# Editing a minibinder against an Emdodecavirus baseplate wedge subunit

The target was the baseplate wedge subunit from Emdodecavirus.

Target sequence: MSSYFSNFPKIKYNDQVVRNIMLRVKILDKVKHDPYAYLPYTVKEGERAEDIAFYYYGSTEYIWLVFLSNKIIDPYFEWPLSENELFLSLAKKYRARAMADMNQTFMTDFEVFNWTMNEARTANIEYYQNGNLKMTPDTYSLSNIALEGWQPIRIFDVENERNENMRNIQLLNNSYAKLADDNIRNLLND

Starting binder: MRKRFSREEMVKIMRALYDLVDDQLELYYRVERGEPLTEEEYRELRELGEKFLELSDEMMRRYYER

Predicted structure:
């Protein structure tokens, strides 16, 4: 005896749970496979994923959609920091290196932060770059090649560029989300 | 009690969510192609959907606790 779900989705169902599951899976399919479903979005200063989920999708319950749309696996380290959060993060992360380089037993957060971009220091250089070419500071110091065109890329430059790149996310187009929104709302209102 | 949030635990949750997406899509594509699902496979699809929502709720709770 065949299940009356055997030709799903060709069979009309009154089972709200089944319908809601299939509609969510349709959204997940769009997330994975339709590049035209997305619009670029630039995360605002200090904006959090729950703010975007609430503003754009109408509920903080859709944070998973924001993360999955951007292939985020580690929400703590793959979400952009505000300017103040970046300042505090760098001051904490690089304190020991800055103190060792400056021969100090104490440095303020501001002093450590400024050290990460200090052009008079070399201990804050992460790599040297010339166009698409990169080399470590050790390799650079041992090189016999002409050094013209090689620029030092310091800790602040690396960390700030990474943080700014994380601000450029994508959101599922409101038109696709709106077509599924009535159905997502049914899933969430049961 | 004081919960110590672990980055590793959040990453495990996120990877599990992505795996659940793939599992649900596998069954969905069979249906879309017109392949019948058995009663057991239909039950599996429902269970996968419920696990996804439960794990999504857990992700949100841990994210707010950080």

All structures and binding effects here are a model's predictions, not measurements.

## Glutamine 24 to tryptophan, leucine 45 to histidine

Changing the binder's glutamine 24 to tryptophan and leucine 45 to histidine was predicted to strongly disfavor binding relative to the parent, the best design so far. Gln24, on the first helix, had rested against target Val25, and Leu45, on the second, against target Ile21 and Met22. The candidate had no reliable placement. Tryptophan's bulk or histidine's polarity may have suited this greasy patch poorly.

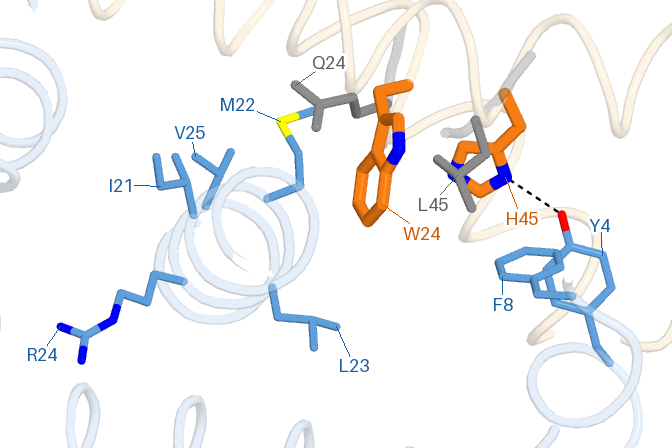
Glutamine 24 to tryptophan and leucine 45 to histidine near target Ile21, Met22 and Val25, with old side chains gray, new ones orange and target residues blue. In every panel, a dashed line is a polar contact in that particular model; the description keeps to bonds found in a majority of the models.

## Methionine 59 to phenylalanine, glutamate 65 to aspartate

In the computational screen, methionine 59 to phenylalanine with glutamate 65 to aspartate weakened binding. On the second helix, Met59 had nestled against target Ile63, Trp64 and Phe67, while Glu65 had no lasting partner. No convincing complex emerged. A rigid ring may fit worse than flexible methionine, though the edits were not separated.

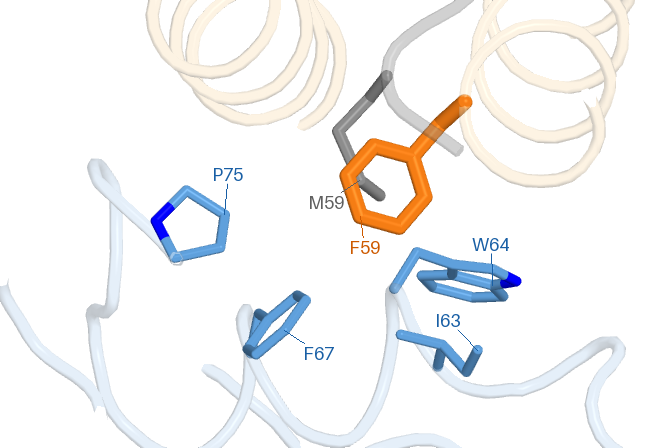
Methionine 59 to phenylalanine beside target Ile63, Trp64 and Phe67.

## Tyrosine 29 to arginine

The binder with tyrosine 29 to arginine was predicted to underperform the parent. From the first helix, Tyr29 had both lain against and hydrogen-bonded to target Asp29 and His33. Arginine could in principle pair with the aspartate, but the model could not place this candidate, suggesting that the ring's shape mattered.

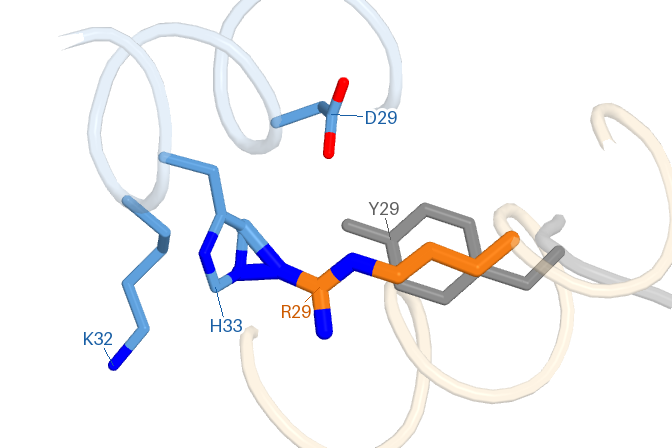
Tyrosine 29 to arginine beside target Asp29, Lys32 and His33.

## Methionine 14 to leucine, valine 21 to glutamine

Predicted affinity fell with methionine 14 to leucine and valine 21 to glutamine. Along the first helix, Met14 had reached target Phe67, Ile73 and Pro75, and Val21 had touched target Leu28 and Lys32. The new binding geometry was uncertain. Leucine's shorter reach or glutamine's polar amide could have spoiled the hydrophobic fit.

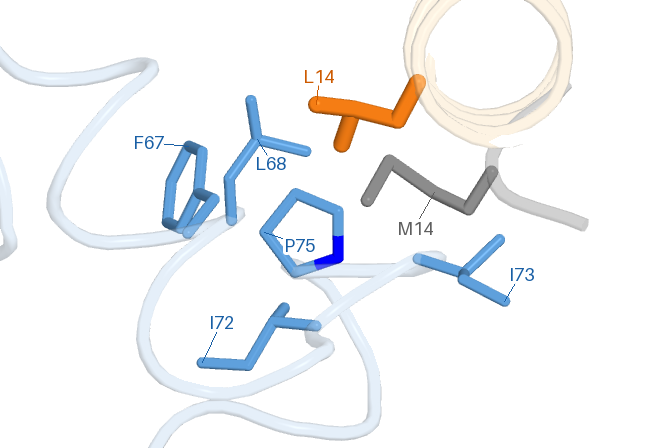
Methionine 14 to leucine among target Phe67, Ile73 and Pro75.

## Glutamate 32 to tryptophan

Glutamate 32 to tryptophan, on the binder's first helix, was predicted to strongly disfavor binding. Glu32 had made no consistent contact with the target, yet the candidate lacked a dependable pose. The contacts do not explain this result.

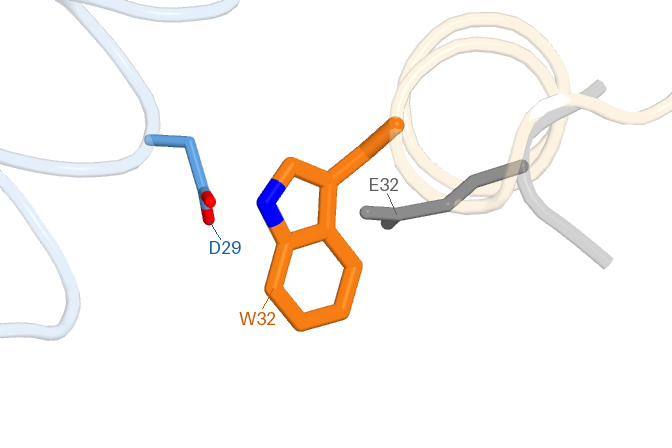
Glutamate 32 to tryptophan near target Asp29, overlaid on the parent's pose.

## Valine 31 to aspartate

The screen predicted weaker binding for valine 31 to aspartate. Val31, on the first helix, had leaned on target Phe8 and Pro9, and the edited binder found no clear position. A charged group probably made a poor neighbor for those nonpolar rings.

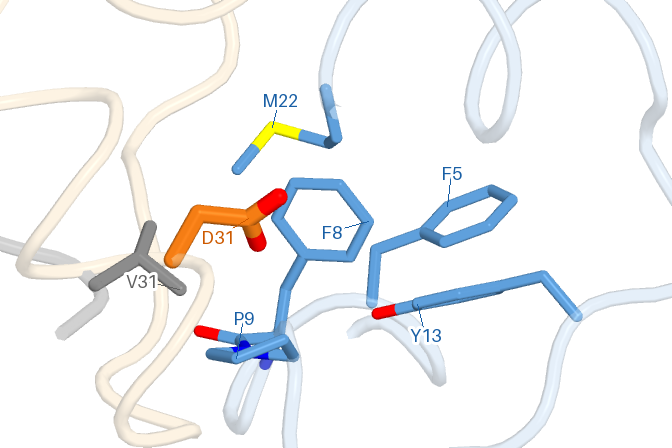
Valine 31 to aspartate near target Phe8 and Pro9, overlaid on the parent's pose.

## Proline 36 to methionine, leucine 45 to histidine

The binder with proline 36 to methionine and leucine 45 to histidine fell far behind the parent in predicted binding. Pro36 sat in the loop between the helices without a regular target partner, while Leu45 had met target Ile21 and Met22. Again the pose was unresolved. Histidine's second appearance in a large loss made it a suspect, but losing proline might also have loosened the loop.

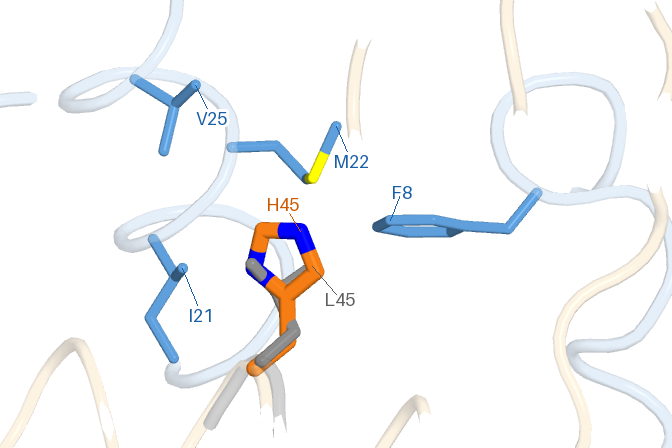
Leucine 45 to histidine near target Ile21 and Met22, overlaid on the parent's pose.

## Aspartate 22 to tryptophan, tyrosine 42 to lysine

Expected affinity declined with aspartate 22 to tryptophan and tyrosine 42 to lysine. Asp22, on the first helix, had formed a salt bridge with target Lys32, and Tyr42, on the second, had covered target Val18. No trustworthy complex was modelled. Removing the charge pair or putting a charge beside the valine could each have contributed.

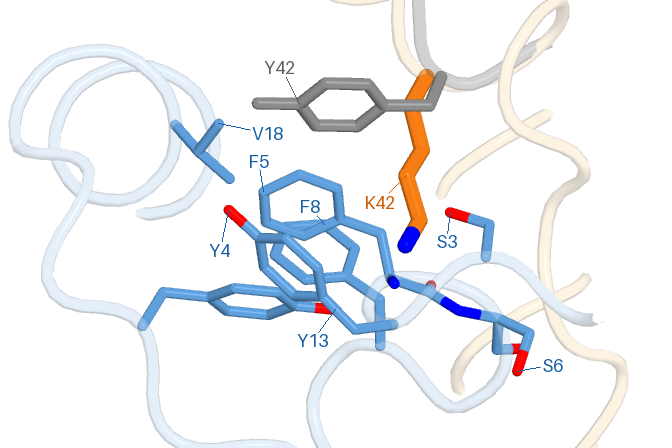
Tyrosine 42 to lysine near target Tyr13 and Val18, overlaid on the parent's pose.

## Leucine 45 to isoleucine, arginine 66 to valine

Leucine 45 to isoleucine with arginine 66 to valine was predicted to disfavor binding heavily. Leu45 had contacted target Ile21 and Met22, and Arg66, at the binder's tip, had lain on target Tyr76. The candidate could not be placed reliably. Isoleucine branches close to the backbone and may have fitted differently, while valine lacks arginine's reach.

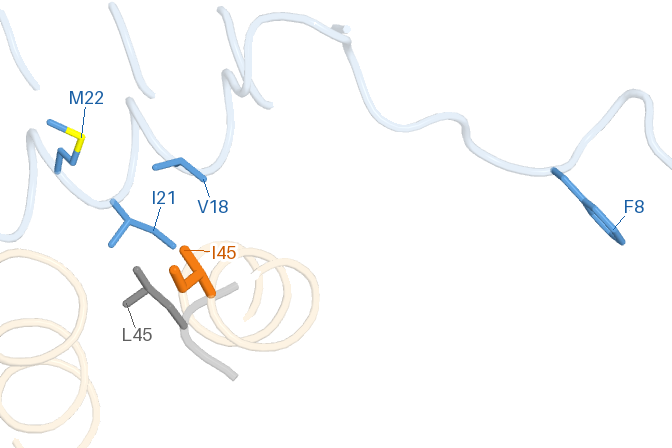
Leucine 45 to isoleucine beside target Ile21 and Met22.

## Phenylalanine 52 to alanine

In the screen, phenylalanine 52 to alanine was predicted to weaken binding sharply. Phe52 had extended from the second helix to target Arg24, Trp64 and Leu68. With only a methyl group left, the binder had no settled pose, probably because it had lost a central hydrophobic anchor.

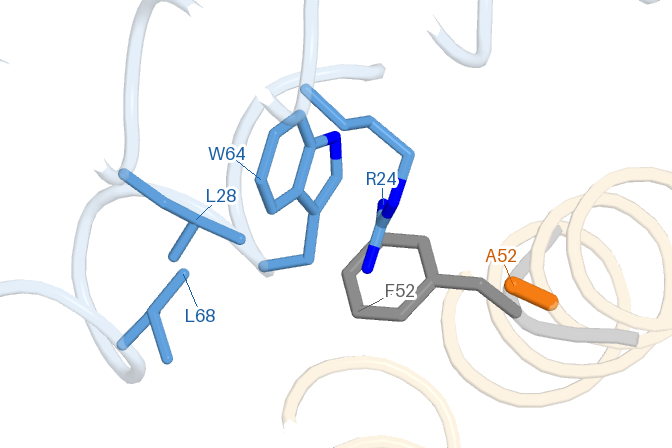
Phenylalanine 52 to alanine among target Arg24, Trp64 and Leu68.

## Arginine 66 to aspartate

The binder with arginine 66 to aspartate was predicted to trail the parent. Arg66 had sat near the like-charged target Arg48, so reversing its charge might seem helpful, but the resulting placement was uncertain. Arginine's long side chain had also rested on target Tyr76, and that contact may have outweighed the repulsion.

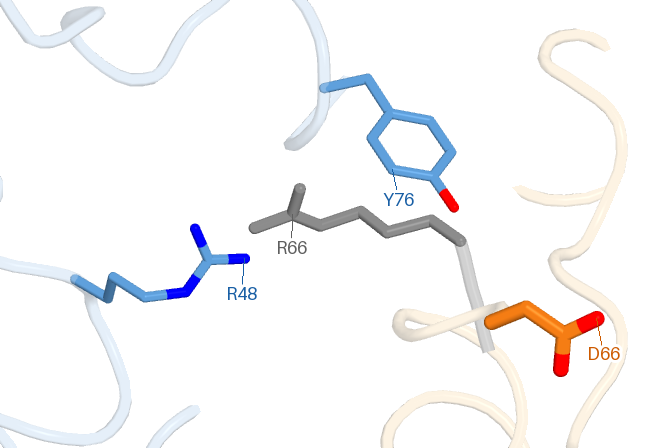
Arginine 66 to aspartate near target Arg48 and Tyr76, overlaid on the parent's pose.

## Arginine 46 to methionine

Predicted affinity improved greatly with arginine 46 to methionine, and this candidate became the parent. Arg46, on the second helix, had formed a salt bridge with target Asp15 and touched target Val17 and Ile21. Met46 gave up the bridge and Val17, kept Ile21, and gained Tyr13 and Val18. This largely hydrophobic patch apparently preferred an uncharged, flexible side chain.

Elsewhere, binder Tyr63 gained contact with target Tyr76, while binder Leu45 and Leu53 eased away from target Ile21 and Arg24, respectively.

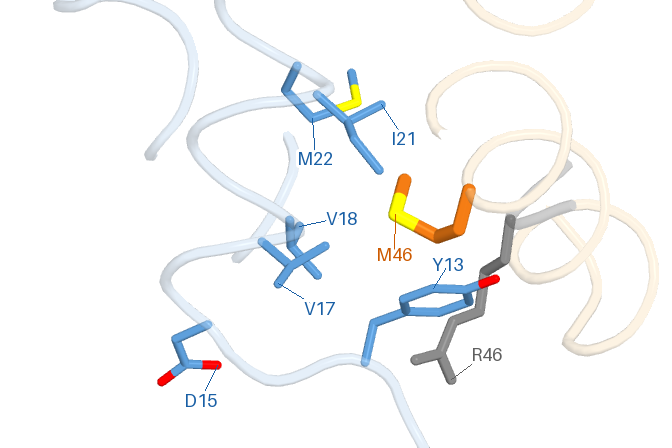
Arginine 46 to methionine among target Tyr13, Asp15, Val18 and Ile21.

## Leucine 45 to phenylalanine, leucine 53 to glutamate

Leucine 45 to phenylalanine with leucine 53 to glutamate was predicted to favor binding, and both edits joined Met46 in the new parent. Leu45 had only grazed target Ile21 and Met22, whereas Phe45 sat against Met22 and Val25. Nearby on the second helix, Glu53 merely brushed target Arg24, as Leu53 had. The larger nonpolar ring plausibly filled spare room, although neither edit was tested alone.

Binder Tyr64 also gained a hydrogen bond to target Thr60, and binder Ser56 lost contact with target Trp64.

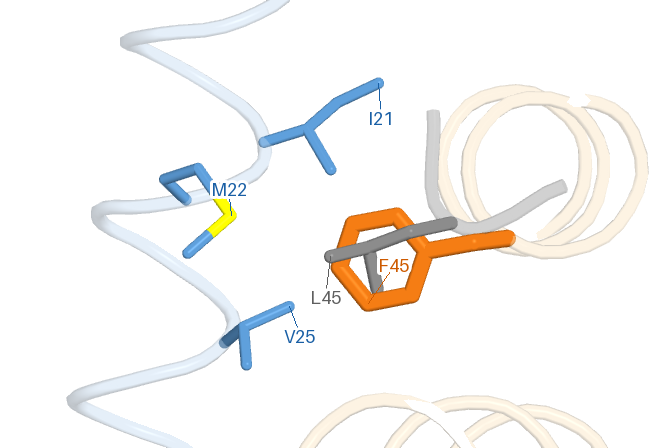
Leucine 45 to phenylalanine beside target Ile21, Met22 and Val25.

## Glutamine 24 to methionine, methionine 59 to leucine

The screen predicted weaker binding for glutamine 24 to methionine with methionine 59 to leucine. Met24 touched target Val25 as glutamine had. Leu59 kept target Trp64 and Phe67 but lost Ile63, perhaps through its shorter reach. Binder Tyr64 also lost target Ile63, and the backbone of binder Gly49 lost its hydrogen bond to target Arg24. New contacts, including binder Phe52 with target Leu28, apparently did not compensate.

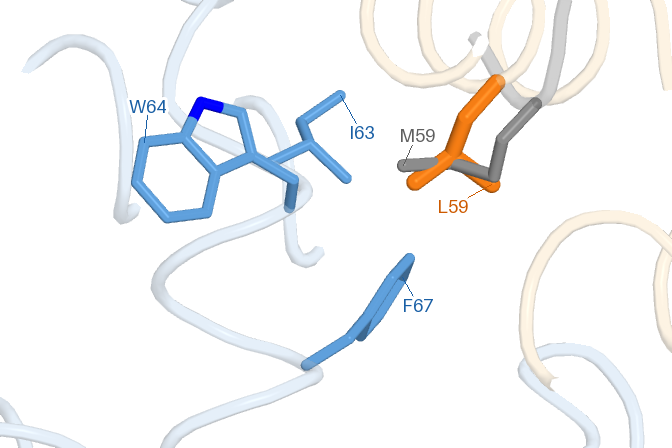
Methionine 59 to leucine beside target Ile63, Trp64 and Phe67.

## Glutamine 24 to methionine

The binder with glutamine 24 to methionine alone was predicted to underperform the parent. Position 24 still touched target Val25, and binder Phe5, Phe45 and Phe52 gained contacts with target Tyr76, Ile21 and Leu28, respectively. However, the hydrogen bond between binder Gly49 and target Arg24 vanished again. Glutamine may have helped preserve the geometry for that bond.

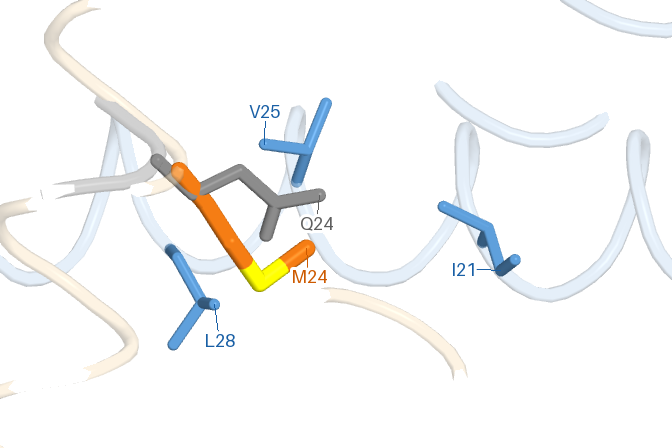
Glutamine 24 to methionine near target Ile21, Val25 and Leu28.

## The resulting design

The best design carried leucine 45 to phenylalanine, arginine 46 to methionine and leucine 53 to glutamate. Its interface was confidently modelled, and its predicted binding was far better than at the start.

Final binder: MRKRFSREEMVKIMRALYDLVDDQLELYYRVERGEPLTEEEYREFMELGEKFEELSDEMMRRYYER

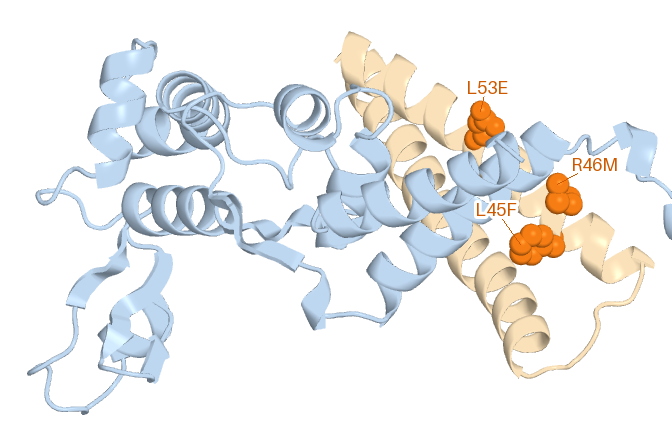
The final complex, with the target pale blue, the binder pale orange and changed side chains as orange spheres.

## What this target wants

The predictions favor hydrophobic coverage of the target's Tyr13, Val18, Ile21, Met22 and Val25. Methionine at binder position 46 had the clearest support, even at the cost of a salt bridge. Phenylalanine at 45 looked useful, though it arrived with Glu53.

They also favor keeping a large aromatic at binder position 52, against target Trp64 and Leu68, and tyrosine at 29, against target Asp29 and His33. Position 31 preferred valine to a charge, 24 preferred glutamine to methionine, and 66 preferred long arginine to short aspartate.

Paired edits gave weaker support for flexible methionines at binder positions 14 and 59 around target Phe67, and for binder Asp22 opposite target Lys32. Binder Arg7, Tyr18 and Tyr63 also carried the modelled interface along the target's Ile72 to Phe77 loop, but were never varied.

The predictions argue against charging hydrophobic contacts, shrinking the Phe52 anchor, losing the hydrogen bond from binder Gly49 to target Arg24, or assuming that a position without target contacts will accept a bulky ring.